The binder covers a patch of the target made from a strand, the loop leading into it, and a neighbouring helix with the turn that follows. Greasy and aromatic side chains lie in the middle, and acidic ones are scattered around them. The target is TsaE from Puniceibacterium, a protein that takes part in making a modified tRNA base. All the structures and all the binding results described here were computed by a model; none was measured.

Target sequence: MAQGHECAADREDGSLSVACKTLAETAILAEVIAEVLTPGDVILLDGALAAGKTTFVTLMCQALGCEDQPSSPTYAISNIYTCPGFEVFHIDAYRLSGVREFYNLGIEEFFPEAVALIEWGERVREAFPDHLQTSITFQDPESEARVYTFNAEGSRWETGITDLARRLSKKGLTK
Starting binder sequence: QERRERRARRYRRYLRLFQKQLRLFQPPANRFDPRNPSPDDPDDPAFRRFFPYLAQYHQILLQLLRKAIRAARELQ

In silico complex, binder last:
């Protein structure tokens, strides 16, 4: 592990929460998620403005070995990254009012062969019955520490969250 | 060689994705409003609802095309 930092993870009622105090700890969390990502996977990322959604996508793409430097897709709505074995569609749904406007972009046809990482994903949740829901919150109002809360929606992630929790434990990310 | 084969597969993949994306969008058509299929009228309400995203749609096409071109250059 690079700097010896550890994320705190807690499993409760089918959700998984991980507290990350530093960017290095967030990078380890992103690496663990990247290890299980496979074509067809969808991660919805929600959280307040400046909670770190784009930073988290960047860290996951770095762990995947993607060739591109991720940047916020707020105005483009979707950026496409070339990664080993698949593309990553990095989407920001903030400007979309719902799933109908999302379908007008026509990009969902690619997702069975790609990985979709969708910021403000609540806006388009109906399009993705099988996804990993990720909420990013501050640990407290004055802290830079983040809490990443993962919830499974659909069969892919019912066992996937258990696998994530096991991998996080092996990395020593809990106290 | 294995590197050349990998680059060729990458080129064909981006070309295929570009062709798929191009087929999905048919202005002034709105493929998500079956009650108002695809007249050639720019004042069609379905076309106007779709219009705010034409730039993003074309940006996606351009990204795929640029990736295909890069992959093609790597084969040469």
């Amino acid at each position: 592990m690079a700097q010896g930092h550890e994320c705190a993870a807690d499993r409760e009622d089918g959700s998984l929460s991980v507290a990350c105090k530093t960017l290095a700890e967030t990078a380890i969390l992103a690496e663990v998620i990247a290890e299980v990502l496979t074509p067809g996977d969808v991660i919805l990322l929600d959280g307040a403005l400046a909670a770190g959604k784009t930073t988290f996508v960047t860290l996951m793409c770095q762990a995947l070995g993607c060739e591109d430097q991720p940047s916020s897709p707020t105005y483009a709505i979707s950026n496409i990254y070339t990664c080993p074995g698949f593309e990553v569609f990095h989407i920001d749904a903030y400007r979309l009012s719902g799933v109908r406007e999302f379908y007008n972009l026509g990009i969902e046809e690619f997702f069975p062969e790609a990985v979709a990482l969708i910021e403000w994903g609540e806006r388009v949740r109906e399009a993705f019955p099988d996804h990993l829901q990720t909420s990013i919150t501050f640990q407290d109002p004055e802290s830079e520490a983040r809490v990443y809360t993962f919830n499974a929606e659909g069969s892919r992630w019912e066992t996937g969250i258990t696998d994530l929790a096991r991998r996080l434990s092996k990395k020593g990310l809990t106290k | 060689q294995e590197r050349r084969e990998r680059r060729a597969r990458r080129y064909r993949r981006y070309l295929r994705l570009f062709q798929k994306q191009l087929r999905l969008f048919q202005p002034p058509a709105n493929r998500f409003d079956p009650r108002n299929p695809s007249p050639d009228d720019p004042d069609d309400p379905a076309f106007r609802r779709f219009f705010p995203y034409l730039a993003q749609y074309h940006q996606i096409l351009l990204q795929l095309l640029r990736k295909a071109i890069r992959a093609a250059r790597e084969l040469q």

The starting binder laid two helices across this patch. On helix 1, R10, R13 and R16 formed salt bridges with the target's acidic E67, E87 and E113, while L17 and K20 packed on its F110. On helix 2, Y53 covered L96, E101 and L105, Q56 and Q63 hydrogen-bonded to the target backbone, and K67 paired with D68.

### Step 1: L17M

The mutation L17M, in the middle of helix 1, was predicted to bind more tightly than the starting design, and it became the parent. L17 had packed on the target's F110. M17 kept that contact and also packed on F89. The likely reason is that methionine's longer, flexible side chain can touch both aromatic rings. R13's hydrogen bond to the backbone of E113 was lost along the way.

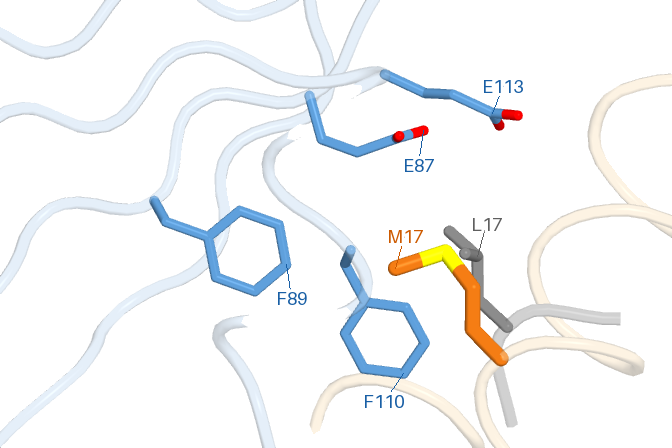
Close-up of L17M, with the old side chain gray, the new one orange and the target's E87, F89, F110 and E113 blue. Dashes in these pictures mark polar contacts in a single prediction; the text counts only contacts that most of the models share.

### Step 2: P28F, P52F, Y53F and Y57H

Four mutations came together: P28F at the end of helix 1, and P52F, Y53F and Y57H on helix 2. The set was a better predicted binder than the parent, and all four were carried forward. P52 had touched nothing on the target, whereas F52 packed on I77 and R95. F53 gave up the tyrosine's hydrogen bond to E101 but packed on L96, E101, N104 and L105. H57 hydrogen-bonded to the backbone of N104 and packed on L105, where Y57 had made no steady contact. F28 still made none. More aromatic surface over this greasy area probably helped, but the step can't say which mutation mattered.

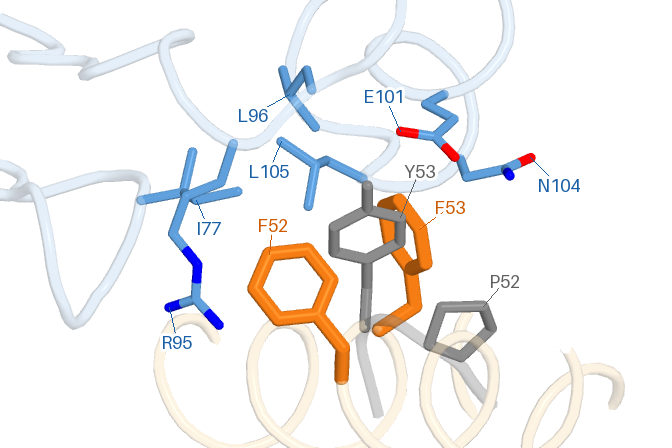
Close-up of Y53F and P52F, with the target's I77, R95, L96, E101, N104 and L105.

### Step 3: Y14F

On helix 1, Y14F was predicted to bind more weakly, so the parent kept its tyrosine. Y14 had packed on the target's T82 and E87 and hydrogen-bonded to both. F14 still packed on them, but without a hydroxyl it could form neither hydrogen bond. That loss of polar contact is the probable cause, though R13 also lost its salt bridge with E113.

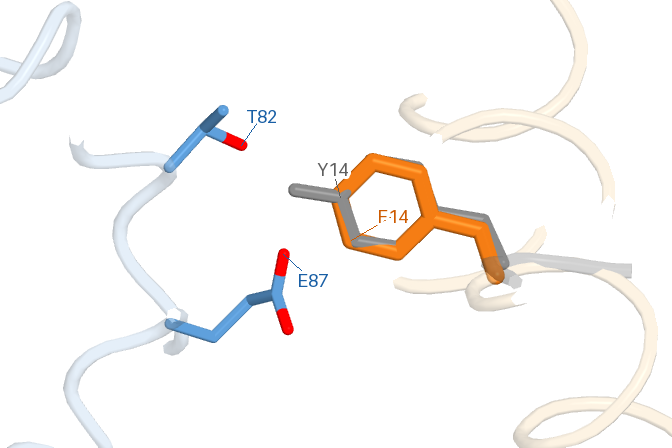
Close-up of Y14F, with the target's T82 and E87.

### Step 4: K67R

The mutation K67R, near the far end of helix 2, was expected to hurt binding and was dropped. Its listed contacts don't explain why. R67 kept the salt bridge with D68, the hydrogen bonds to T82 and to the backbone of I80, and the packing on I80, and it even added packing on Y81. The only loss was some of Y14's packing on T82. Arginine is bulkier than lysine, which may matter here, but that is a guess.

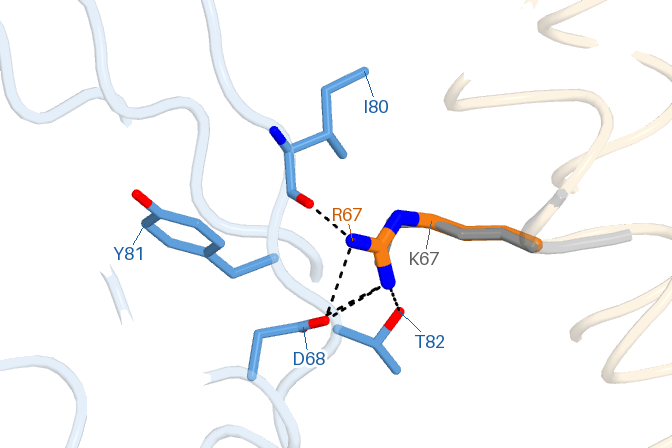
Close-up of K67R, with the target's D68, I80, Y81 and T82.

### Step 5: F53R

Swapping the helix 2 phenylalanine for arginine, F53R, was predicted to diminish binding, and the parent stayed as it was. F53 had lain over L96, E101, N104 and L105; R53 packed only on N104. Although the target's E101 is acidic, no salt bridge to it appeared. A charged side chain seems a poor substitute for an aromatic ring on this largely greasy spot.

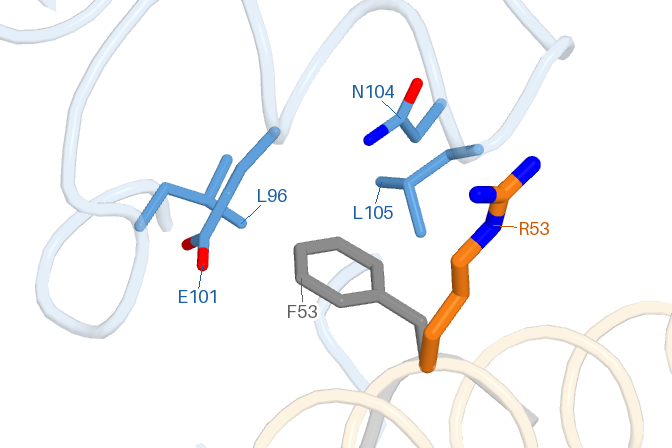
Close-up of F53R, with the target's L96, E101, N104 and L105.

### Step 6: Y14M, Q21K, L24K and Q63E

This step combined Y14M, Q21K and L24K on helix 1 with Q63E on helix 2. Together they were predicted to be very harmful, and none was kept. In the parent, Y14 hydrogen-bonded to T82 and E87, Q21 and Q63 to the target's backbone, and L24 packed on G106. The model gave no trustworthy placement for the new side chains, so their contacts can't be read. Three of the mutations put a charge where a neutral side chain had fitted, which may be part of the trouble, but the blame can't be divided.

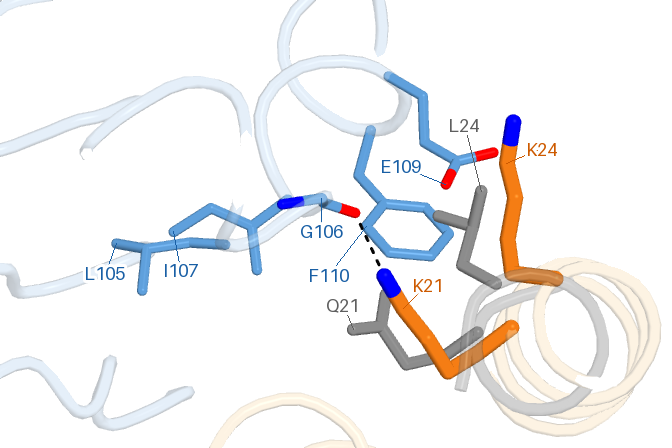
Close-up of Q21K and L24K, with the target's L105, G106, I107, E109 and F110.

### Step 7: L24Q

Late in helix 1, L24Q alone was a far poorer predicted binder than the parent, which kept L24. The leucine had packed on the target's G106. Q24 came only marginally near N104, L105 and G106, and formed no hydrogen bond in exchange. A polar side chain probably gives up greasy contact here without repayment. R13 and R49 also lost salt bridges, to E113 and E101, so the harm may have spread beyond this position.

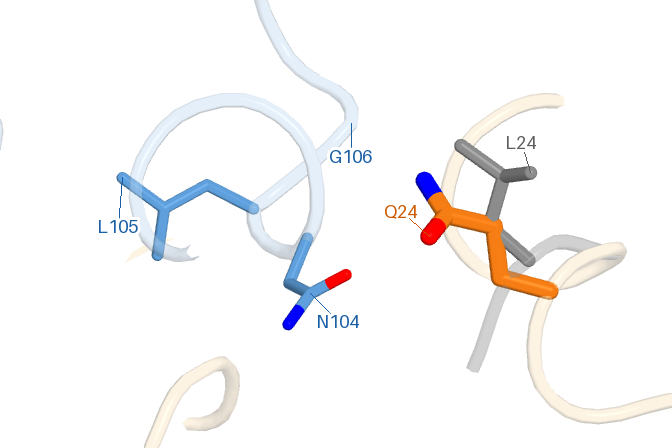
Close-up of L24Q, with the target's N104, L105 and G106.

### Step 8: R49E

At the start of helix 2, R49E was predicted to bind more weakly, and it was not carried forward. R49 had formed a salt bridge with the target's E101 and a hydrogen bond to the backbone of R95. E49 made no lasting contact at all. The reversed charge is the likely reason, since glutamate would repel E101. F52 also lost its packing on I77 and R95.

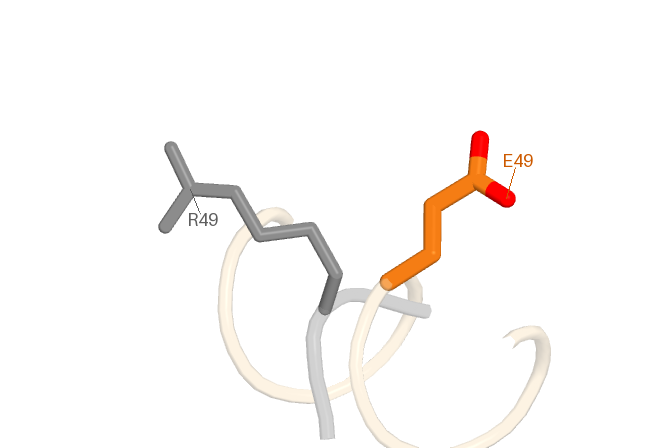
Close-up of R49E, with the old binder laid onto the new pose; no target residue is close enough to be drawn.

### Step 9: M17I

The mutation M17I returned to the middle of helix 1 and was predicted to weaken binding greatly, so the parent kept M17. The methionine had packed on both F89 and F110, but I17 reached only F110. Isoleucine is shorter and branched, which probably keeps it from spanning the two rings, much as the original leucine had touched F110 alone. Y14's hydrogen bond to E87 disappeared as well.

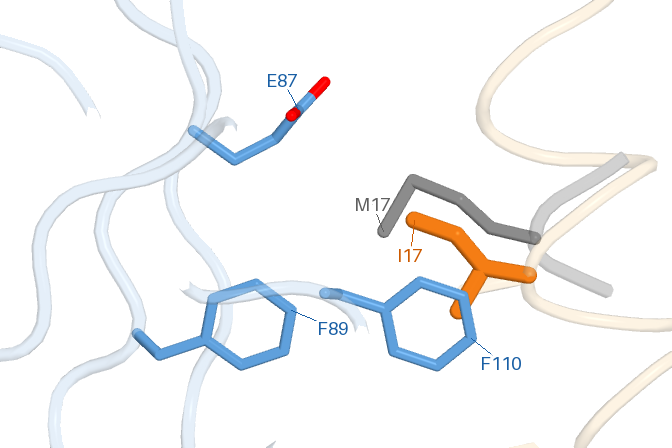
Close-up of M17I, with the target's E87, F89 and F110.

### Step 10: P27A

Near the end of helix 1, P27A was predicted to boost binding, and this design became the new parent. Neither P27 nor A27 touched the target, so the benefit was not a direct one. The only recorded gain was Q21 packing on F110. Proline often fits poorly within a helix, so the change may act inside the binder, but the contacts can't confirm that.

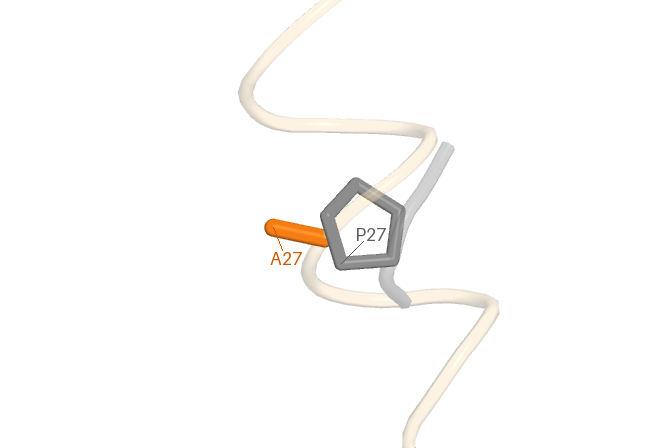
Close-up of P27A; no target residue is close enough to be drawn.

### Step 11: R70K

Toward the end of helix 2, R70K was predicted to make practically no difference, and the parent was retained. R70 had no steady contact, while K70 formed a salt bridge with the target's E67. That residue was already paired with the binder's R10, so a second positive partner may add little.

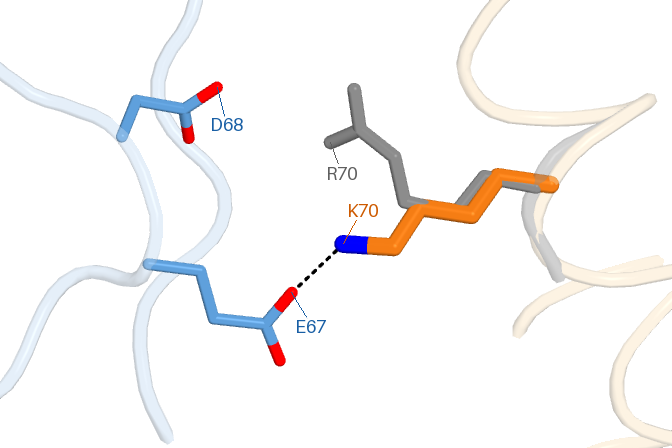
Close-up of R70K, with the target's E67 and D68.

### Step 12: R13V, Q21S, R49K and F53W

The four mutations R13V and Q21S on helix 1, and R49K and F53W on helix 2, were together expected to hurt binding badly. All were discarded. V13 lost the salt bridges to E87 and E113 and hardly met E87. S21 still packed on F110 but lost the hydrogen bond to the backbone of L105. K49 kept the salt bridge with E101 but not the hydrogen bond to the backbone of R95. W53 still covered L96, E101 and L105. The lost charge at position 13 is a plausible contributor, but the mutations were not tested separately.

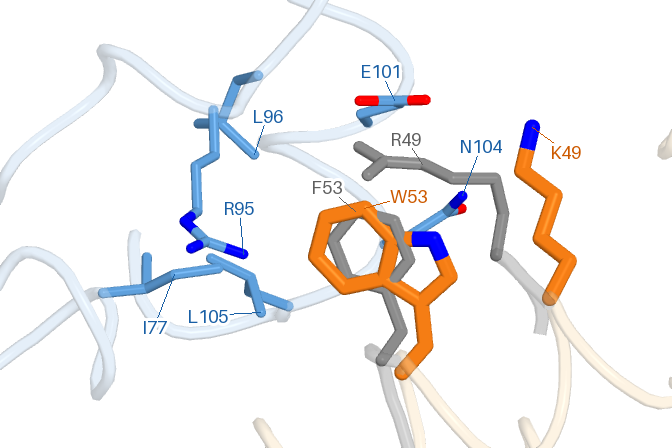
Close-up of F53W and R49K, with the target's I77, R95, L96, E101, N104 and L105.

### Step 13: R9A

Close to the start of helix 1, R9A was predicted to be harmless, neither better nor worse than the parent, which was left unchanged. Neither R9 nor A9 made steady contact with the target. Removing a charge that has no partner would be expected to cost little.

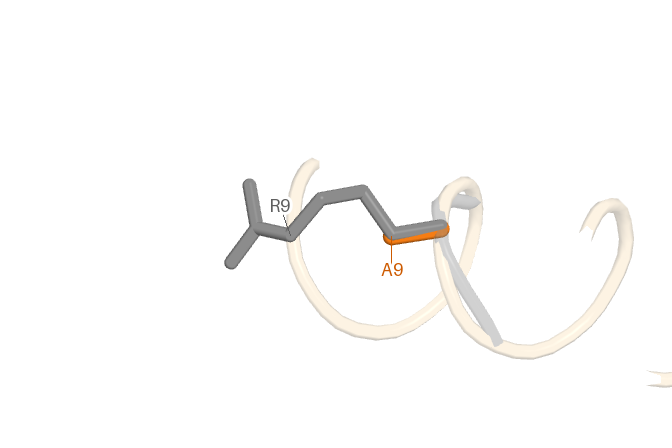
Close-up of R9A; no target residue is close enough to be drawn.

### Step 14: R10L, Y14H, K20N and F53D

This step joined R10L, Y14H and K20N on helix 1 with F53D on helix 2. The combination was predicted to bind far more weakly, and the parent stood. L10 lost the salt bridge with E67 and packed on T82 instead. H14 kept a hydrogen bond to E87 but not the one to T82. N20 no longer packed on E109. D53 swapped the broad packing of F53 for a hydrogen bond to N104. An acidic group near E101 is likely unfavorable, but its share of the damage is unknown.

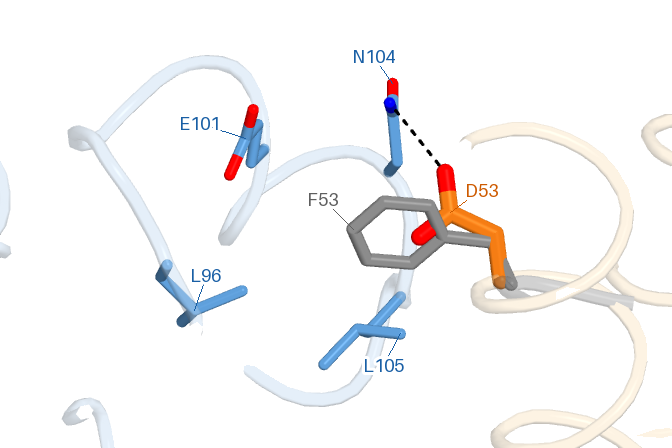
Close-up of F53D, with the target's L96, E101, N104 and L105.

### Step 15: M17Y, F52L, I60V and K67E

M17Y on helix 1 was combined with F52L, I60V and K67E on helix 2, and the set was predicted to be severely harmful. None was adopted. In the parent, M17 packed on F89 and F110, F52 on I77 and R95, and I60 on I107, while K67 paired with D68. The model could not place the variant reliably, so the new contacts are unknown. K67E would set an acid against D68, a probable but unproven part of the loss.

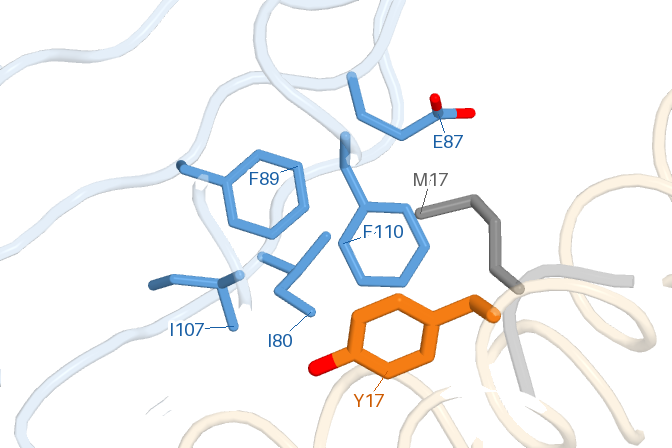
Close-up of M17Y, with the variant laid onto the earlier design's pose and the target's I80, E87, F89, I107 and F110.

### The final design

The best design overall was the parent from step 10, carrying L17M, P27A, P28F, P52F, Y53F and Y57H. It was predicted to bind far more tightly than the starting binder.

Final binder sequence: QERRERRARRYRRYLRMFQKQLRLFQAFANRFDPRNPSPDDPDDPAFRRFFFFLAQHHQILLQLLRKAIRAARELQ

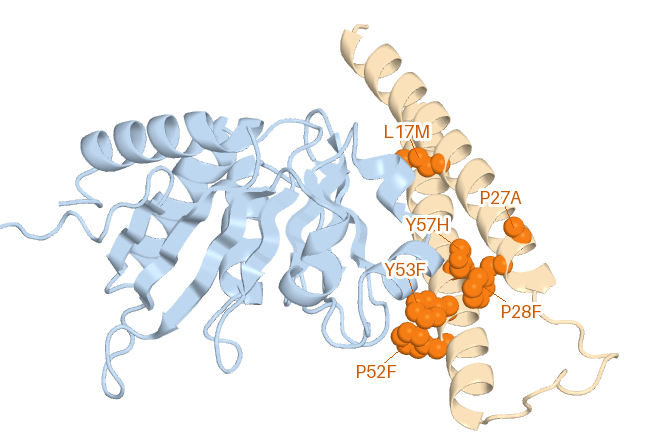
The whole final complex, with the target pale blue, the binder pale orange and the side chains that differ from the start shown as orange spheres.

### What this target wants from a binder

The predictions favor a greasy, aromatic-rich center with charges matched around it. Position 17 wants a long, flexible, greasy side chain that touches both F89 and F110; leucine and isoleucine reached only one. Position 24 favors leucine over glutamine beside G106. Position 53 favors phenylalanine over arginine on L96 and L105, while tryptophan and aspartate there were tried only in groups. F52 and H57 arrived together in a better design, so their separate value is open.

Position 14 needs an aromatic ring that can also hydrogen-bond, as tyrosine does to T82 and E87. Position 49 needs a positive charge facing E101, and glutamate there should be avoided. Lysine is favored over arginine at position 67, for reasons the contacts don't show. R10 and R13 pair with acidic target residues and Q21 and Q63 bond to its backbone, so keeping them seems prudent, though they were changed only in groups. Positions 9 and 70 appear tolerant. Above all, the predictions advise against leaving a greasy contact uncovered or placing an acid near the target's own acids.